# Antibody recognition of ribosomal protein bS6

The target is small ribosomal subunit protein bS6 from Chloroflexota.

Target sequence: MRNYELTVILTPTIAEEDIPQAMQKLQELVTKNGGTITDTQHWGRRRLSYPIEHHTEGNYVTMKLGLEPEKARDLETSLNIAEEYLRYLLLKVSD

Starting antibody Fv, numbered sequentially along each chain: VH: QVQLVQSGAEVKKPGSSVKVSCKASGYTYKGIIFNWVRQAPGQGLEWMGRVHLAYGSTDYAEKFKKRVTITADKSTSTAYMELSSLRSEDTAVYYCARLPDLLFYSDYWGQGTLVTVSS VL: EIVLTQSPDFQSVTPKEKVTITCSANSAVHDVYWYQQKPDQSPKLWVHGDGSLASGVPSRFSGSGSGTDFTLTINSLEAEDAATYYCHHGEGDVITFGGGTKVEIK

Co-folded model of the target and the binder:
Amino acid sequence: MRNYELTVILTPTIAEEDIPQAMQKLQELVTKNGGTITDTQHWGRRRLSYPIEHHTEGNYVTMKLGLEPEKARDLETSLNIAEEYLRYLLLKVSD
Amino acid sequence: QVQLVQSGAEVKKPGSSVKVSCKASGYTYKGIIFNWVRQAPGQGLEWMGRVHLAYGSTDYAEKFKKRVTITADKSTSTAYMELSSLRSEDTAVYYCARLPDLLFYSDYWGQGTLVTVSS
Amino acid sequence: EIVLTQSPDFQSVTPKEKVTITCSANSAVHDVYWYQQKPDQSPKLWVHGDGSLASGVPSRFSGSGSGTDFTLTINSLEAEDAATYYCHHGEGDVITFGGGTKVEIK
Repeated sequence: MRNYELTVILTPTIAEEDIPQAMQKLQELVTKNGGTITDTQHWGRRRLSYPIEHHTEGNYVTMKLGLEPEKARDLETSLNIAEEYLRYLLLKVSD
Repeated sequence: QVQLVQSGAEVKKPGSSVKVSCKASGYTYKGIIFNWVRQAPGQGLEWMGRVHLAYGSTDYAEKFKKRVTITADKSTSTAYMELSSLRSEDTAVYYCARLPDLLFYSDYWGQGTLVTVSS
Repeated sequence: EIVLTQSPDFQSVTPKEKVTITCSANSAVHDVYWYQQKPDQSPKLWVHGDGSLASGVPSRFSGSGSGTDFTLTINSLEAEDAATYYCHHGEGDVITFGGGTKVEIK
């Protein structure tokens, strides 16, 4: 079990009132893939460093989670196929 | 382990140009931005500009916009910063730093390259 | 354009005493990140925008603040904490550093 930080950019087509449900779905996806969530935060809309799929902003959600390294690929695969997530970054937090 | 290795120190004359390289290794995430930051002796950190490794897009600080060119070579994971029309005030240590494009801080820094401009 | 103003520029502090460094932005920002730099070394990330500490940073450090006013605190200064500290903001295409605060022992 290693510590990871997951950053997810929610697609800006998700309405503000739907953000709580989108975050819940993300949490369920993480736990289904063997993640143990210790913290989840919605950082709000932030400017992207460059446009992604013609969007210049996105809603940032960050998670701190425990995950077996062998499961990281599975989690990333699940994130890649979901259309709710514009981009993600999964970083192993060093000791 | 992620590493950023910069080219060696240089001594330059006023009016010339310098090109500093920064090679990144030990990473798999492709969305990497190289930030260039300089530090004159006894002074603070000064952001000069950045380049996205994969896309080649750049942003420059207004102060340097007319004299700096930042490029990247995706095939070698190397960024370059060229500063022209050098003056003695350009004497500084030049750093490259890796910014994963979804983050808001640089997680790894190169060792720095001393550029000395003297007549 | 975002300008970050750090205060003080320099402080010399008795060991075990509290150090407070402030960073003020000319307009509201989501957060600032803190870097530590020792002589002849590259900067290191020290405190994240959410106040959490970078890996290996001692618990005597803390970061706080929001809007335009941010603070880095060292509760009880140790000799290895002598360094220069920079606040940083880098969202979108707005990239800036504060002027730095040099902290010395005694």

All structures and binding effects here are computed estimates that await experimental confirmation.

## Round 1

VH D101V and VL H30S/E91D alter three polar residues. VH D101, in CDR-H3, hydrogen-bonds to target S49 and Y50, while VL H30 and E91 lie against target R46.

Our model estimates that these mutations greatly diminish binding. No reliable pose emerges, so the cause is uncertain, although valine cannot reproduce aspartate's side-chain hydrogen bonding. The starting Fv remains the working design.

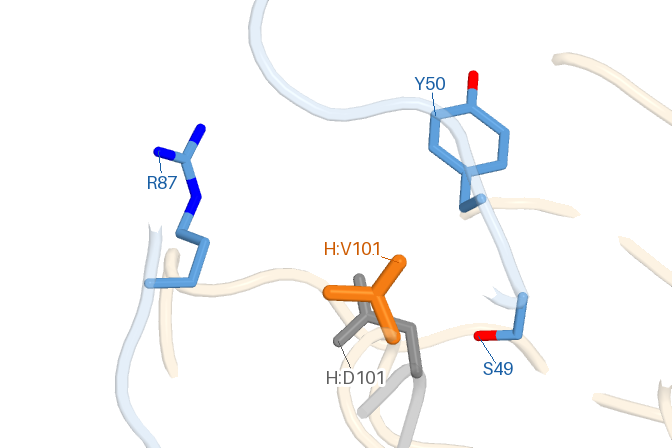
VH D101V near target S49, Y50 and R87, with the old side chain gray, the new one orange and target residues blue. Each close-up shows one of several predicted models, with close polar atoms joined by dashes; the text counts only contacts that most of the models share.

## Round 2

VH Y55G removes a ring that rests on target Y50. VL D31I/E91K replaces two acids beside target R46, of which D31 forms a salt bridge.

Put simply, the binder is predicted to hold the target far less tightly, and the mutations are dropped. Its placement is uncertain, but losing acids and adding lysine plausibly disfavors an arginine-bearing surface.

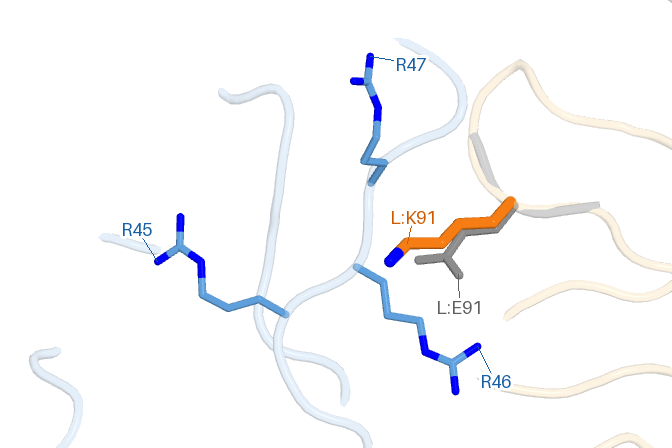
VL E91K near target R45, R46 and R47, with the variant laid onto the earlier design's pose.

## Round 3

VH D101A and VL E91D shorten the residues that hydrogen-bond to target S49 and Y50 and to the target R47 backbone, respectively.

Carrying both, the binder is predicted to be severely impaired relative to the working design, which stands. No dependable structure results. Alanine lacks the carboxylate, and aspartate may not reach as far as glutamate.

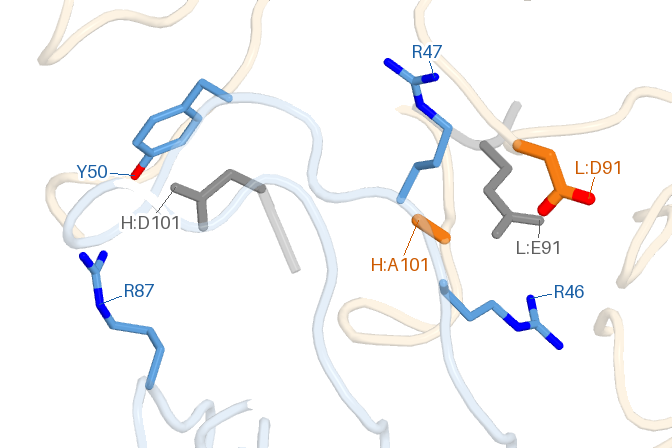
VH D101A and VL E91D near target R46, R47, Y50 and R87, superposed on the earlier design's pose.

## Round 4

VH D101P/L102H changes neighbors in CDR-H3. D101 binds the target S49–Y50 loop, and L102 nestles against strand residues I9, R87, Y88 and L89 of the target.

The double substitution sharply reduces predicted affinity and is discarded. The pose is unresolved; proline may distort the loop, and polar histidine may suit the largely hydrophobic patch poorly.

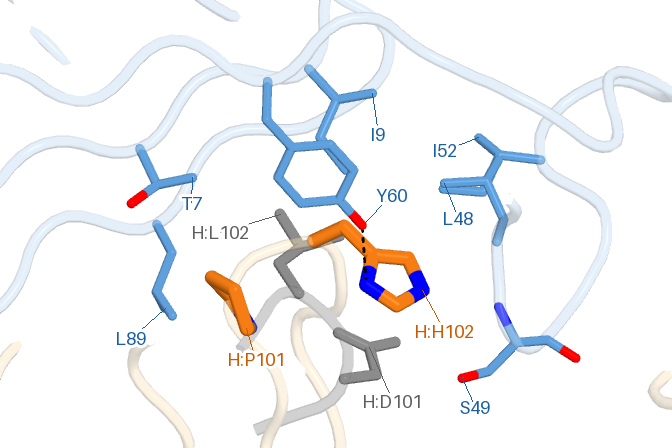
VH D101P/L102H with target T7, I9, L48, S49, I52, Y60 and L89.

## Round 5

VH L102Y/L103Q replaces two leucines touching target L89, and VL E91Y replaces an acid beside target R46.

The model's output is heavily impaired binding, so the working design stays. The complex cannot be placed with confidence. Crowding at VH 102, lost hydrophobic contact at VH 103 or the missing charge could each contribute.

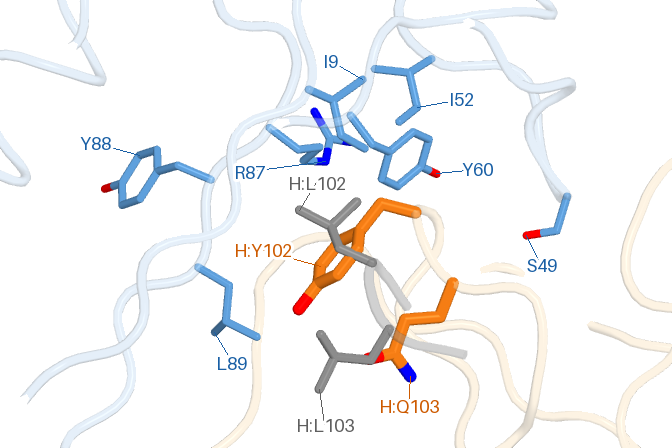
VH L102Y/L103Q with target I9, S49, I52, Y60, R87, Y88 and L89.

## Round 6

VH F104V replaces a CDR-H3 ring lying against target R46 and Y60. VL D31T replaces the CDR-L1 acid paired with that same arginine.

Against the target, this form is predicted to perform far worse than the working design and is set aside. There is no trustworthy pose, but target R46 presumably loses both an aromatic neighbor and a countercharge.

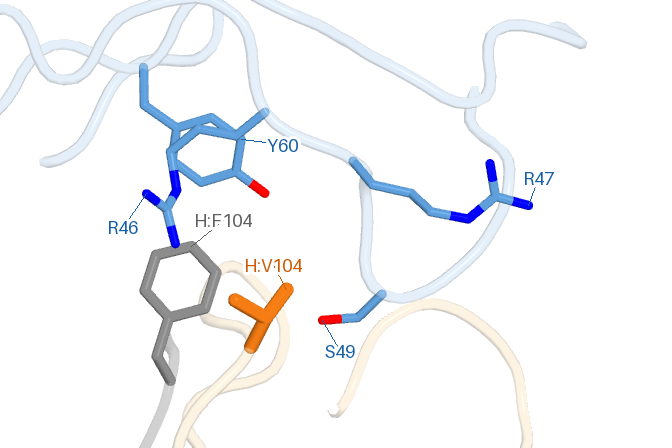
VH F104V beside target R46, R47, S49 and Y60.

## Round 7

VH D101L replaces the hydrogen-bonding partner of target Y50. In CDR-L2, VL S52T/S55N alters one serine that grazes target K64 and another that bonds to the target backbone at S94 and D95.

Our model estimates a steep loss of binding, and none is kept. No pose is well supported. Leucine resembles aspartate in shape, so polarity may matter at VH 101, though the VL mutations could also be responsible.

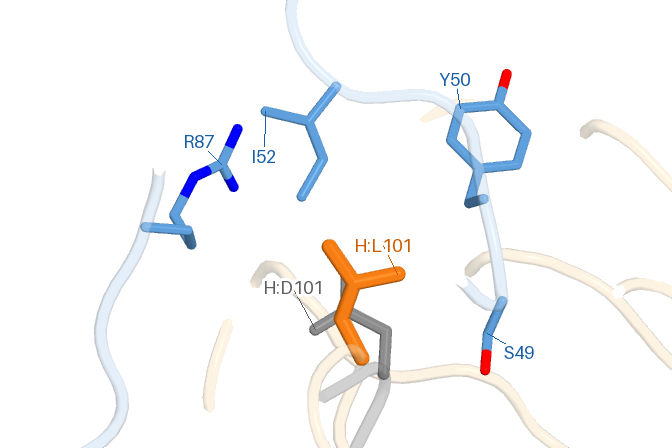
VH D101L among target S49, Y50, I52 and R87.

## Round 8

VH H52L/F104G and VL H30W exchange three rings. VH H52 touches target Y50, VH F104 meets target R46 and Y60, and VL H30 flanks target R46.

In short, the binder is expected to stick much less tightly, leaving the working design unchanged. The geometry is undetermined; glycine might leave a cavity, while tryptophan might be too bulky.

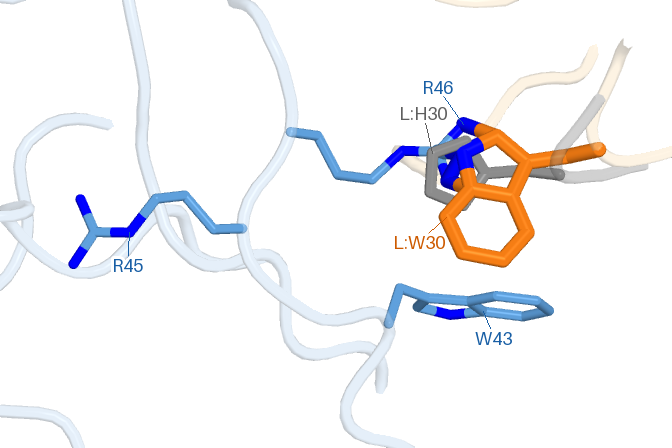
VL H30W near target W43, R45 and R46.

## Round 9

VH G31Y/F104Y introduces two tyrosines, alongside VL D93S. Only VH F104 has steady target contacts beforehand, with R46 and Y60.

With these mutations, predicted binding is greatly improved, and the variant becomes the working design. VH Y104 keeps the ring contacts and adds hydrogen bonds to target R46, Y60 and the R47 backbone. VH Y31 settles against target R87, while VL S93 stays clear of the target.

Elsewhere, VH Y29 and S57 gain hydrogen bonds to the target Y88 backbone and Y50, respectively, and VL E91 loses its bond to the target R47 backbone. The tyrosines probably help by adding surface and engaging polar groups, though neither is tested alone.

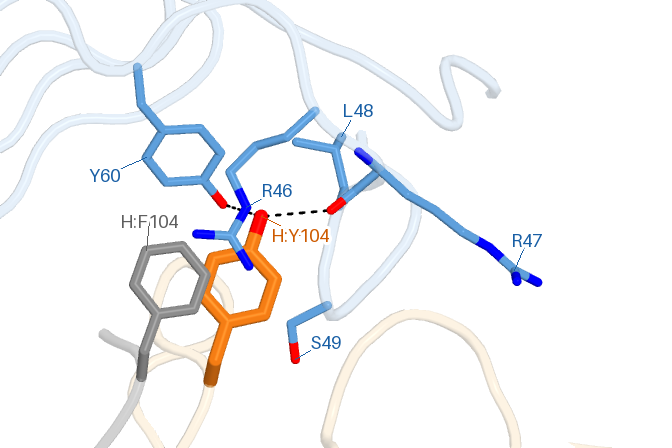
VH F104Y with target R46, R47, L48, S49 and Y60.

## Round 10

The next mutations are VH S57A/L99M/D101G. S57 hydrogen-bonds to target Y50, L99 has no steady contact, and D101 now touches target Y50 and forms a salt bridge with target R87.

The triple substitution markedly lowers predicted affinity and is not retained. VH A57 loses contact, M99 and G101 only brush the target loop, and VH Y104 loses its hydrogen bond to target R46. Removing these polar anchors probably loosens the fit.

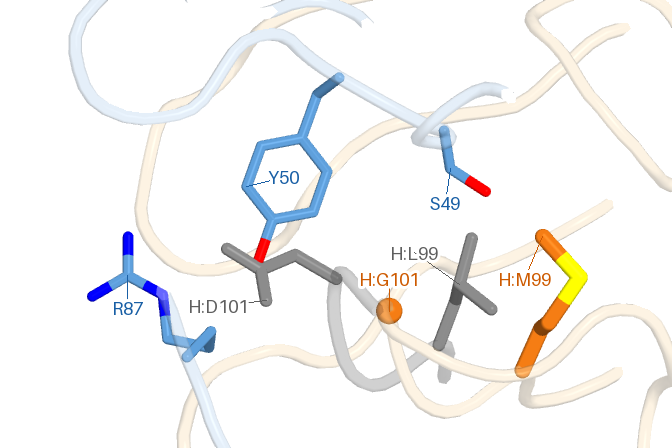
VH L99M/D101G near target S49, Y50 and R87.

## Round 11

VH I33F/Y55R/D101E changes three residues around target Y50. Y55 also hydrogen-bonds to target R87, the salt-bridge partner of D101.

The computed result is much weaker binding, so the working design holds. VH E101 keeps the salt bridge, but it and F33 no longer rest on target Y50. VH R55 retains that contact while bringing positive charge close to target R87. Repulsion and poorer packing may both count; an acid at VH 101 does not by itself suffice.

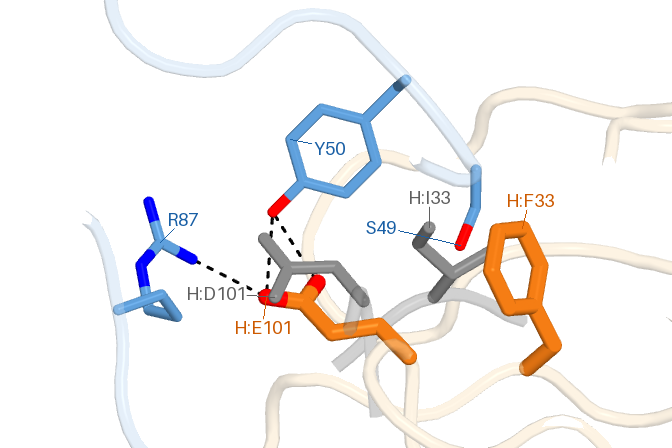
VH I33F/D101E beside target S49, Y50 and R87.

## Round 12

VH Y31L/D59A accompanies VL G90D. VH Y31 leans on target R87, VH D59 skims target Y50, and the VL G90 backbone hydrogen-bonds to target S49.

This form is predicted to fall far short of the working design and is dropped. No credible pose is available. Leucine may be a poorer partner for arginine than an aromatic face, and aspartate may fit badly beside the target loop.

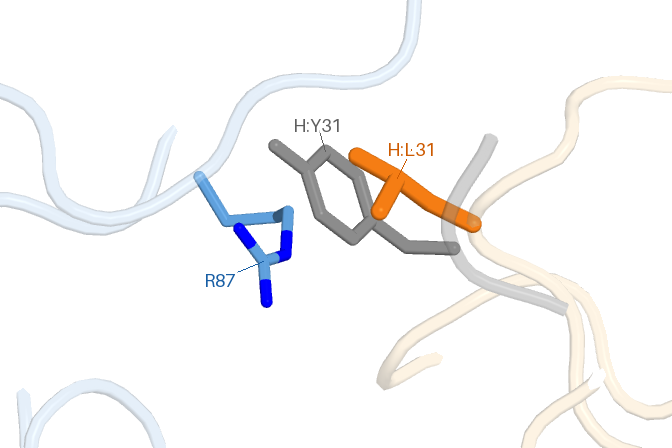
VH Y31L beside target R87, with the variant overlaid on the earlier design's pose.

## Round 13

VH L102P is paired with VL G92S. The leucine contacts target T7, I9 and R87 through L89, and its backbone hydrogen-bonds to target Y60. The glycine makes a backbone-to-backbone bond with target L48.

Our model estimates that the pair strongly diminishes binding, and it is discarded. The pose shifts: VH P102 reaches only target R87 and L89, and VL S92 disengages. Proline's short reach and lack of a backbone NH offer a likely explanation, although serine may also disturb CDR-L3.

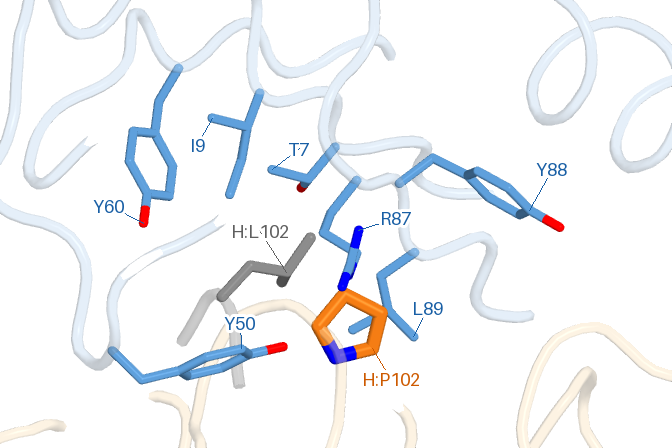
VH L102P with target T7, I9, Y50, Y60, R87, Y88 and L89.

## Round 14

VL H30L/E91G alters two partners of target R46, which hydrogen-bonds to H30 and now forms a salt bridge with E91.

Put simply, the binder is predicted to grip less tightly, and the working design is kept. VL L30 still touches the arginine but cannot hydrogen-bond, G91 makes no steady contact, and VL G92 loses its bond to target L48. Nonpolar contact alone seems a poor substitute around target R46.

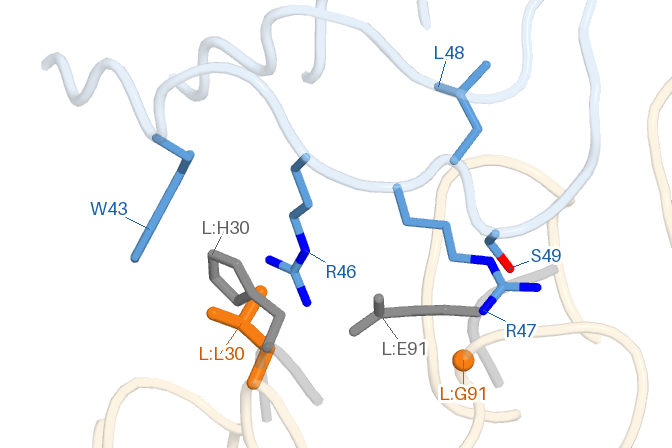
VL H30L/E91G near target W43, R46, R47, L48 and S49.

## Round 15

VH I33P/Y55H replaces two residues resting on target Y50, of which Y55 also hydrogen-bonds to target R87.

Carrying this pair, the binder is far inferior to the working design in predicted binding and goes no further. Its pose is unreliable. Proline may strain CDR-H1, and histidine may be too short to span both target residues.

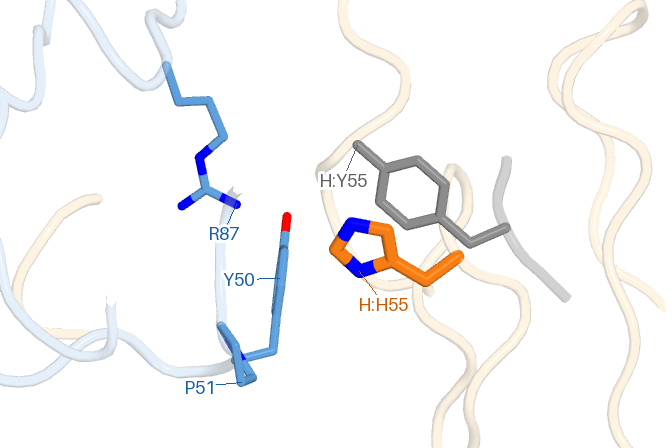
VH Y55H near target Y50, P51 and R87.

## Round 16

VH Y29F/L99Q is combined with VL G90S. VH Y29 touches target Y88 and L89 and hydrogen-bonds to the Y88 backbone. VH L99 has no steady contact, and the VL G90 backbone bonds to target S49.

These substitutions enhance predicted affinity and enter the working design. VH F29 keeps contact with target L89 but gives up the hydrogen bond, and VL S90 touches target S49 only lightly. That serine gains bonds from VH Q99 and the VL G92 backbone, while losing one from VH R50. The rearranged network may be more favorable, but the contacts do not single out a cause.

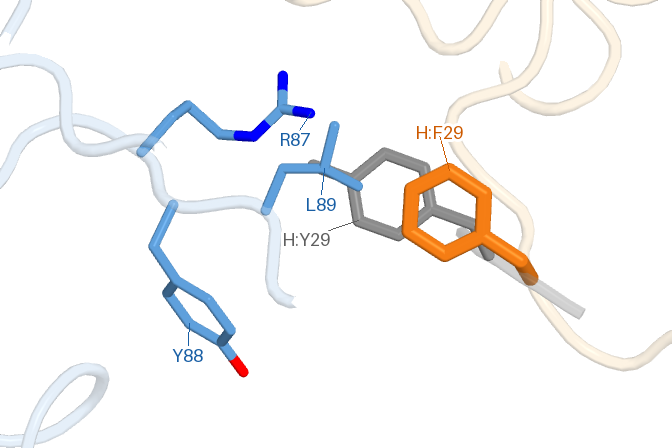
VH Y29F beside target R87, Y88 and L89.

## Round 17

VH L103Y is joined by VL V94T. The leucine touches target L89 and bonds through its backbone to target S49; the valine has no steady contact.

The model's output is improved binding, and both mutations are adopted. VH Y103 lies against target L91 and hydrogen-bonds to target E5, while VL T94 remains unengaged. VH Y27 gains contact with target L91 and the L90 backbone, although VH D101 loses its packing against target Y50. Broader coverage of the strands probably explains the gain, but a contribution from threonine cannot be excluded.

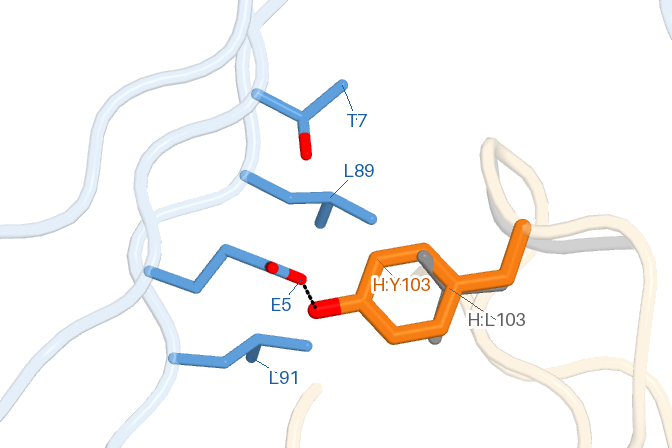
VH L103Y with target E5, T7, L89 and L91.

## What the target asks of a binder

The best design, predicted to bind far better than the start and with a confidently modelled interface, carries VH Y29F/G31Y/L99Q/F104Y/L103Y and VL G90S/D93S/V94T.

Final sequence: VH: QVQLVQSGAEVKKPGSSVKVSCKASGYTFKYIIFNWVRQAPGQGLEWMGRVHLAYGSTDYAEKFKKRVTITADKSTSTAYMELSSLRSEDTAVYYCARQPDLYYYSDYWGQGTLVTVSS VL: EIVLTQSPDFQSVTPKEKVTITCSANSAVHDVYWYQQKPDQSPKLWVHGDGSLASGVPSRFSGSGSGTDFTLTINSLEAEDAATYYCHHSEGSTITFGGGTKVEIK

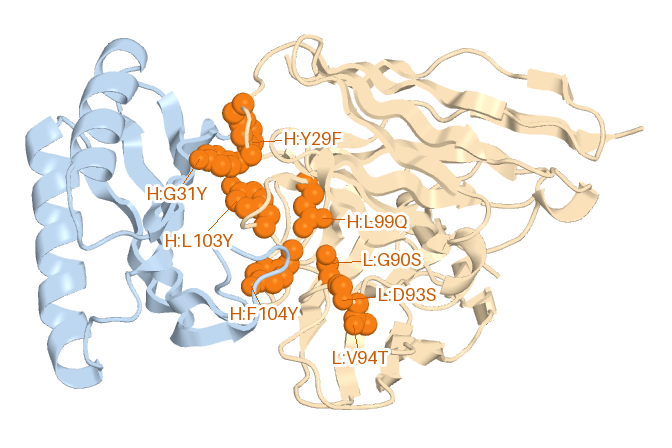
The final complex, with the target pale blue, the binder pale orange and side chains that differ from the start as orange spheres.

Because mutations always come in groups, individual preferences are inferences. On the target's strands, the predictions favor leucine at VH 102 against I9, Y88 and L89, with aromatic rings at VH 27, 29, 31 and 103 covering the stretch from R87 to K92. Tyrosines at VH 103 and 104 combine packing with hydrogen bonds, to target E5 and to target R46 and Y60, respectively.

The target's arginines favor acidic and polar partners: VL H30, D31 and E91 for R46, and aspartate at VH 101 for R87. In the target loop, Y50 is enclosed by VH I33, H52 and Y55 and bonded by VH S57. Target S49 takes hydrogen bonds from VH Q99 and, in the final model, VL S90, while VL G92 pairs with the target L48 backbone.

The predictions disfavor stripping these acids, placing positive charge near the arginines, shrinking the ring at VH 104, replacing VH L102, or putting proline at VH 33, 101 or 102. They favor keeping this core and extending it with side chains that can both pack and hydrogen-bond.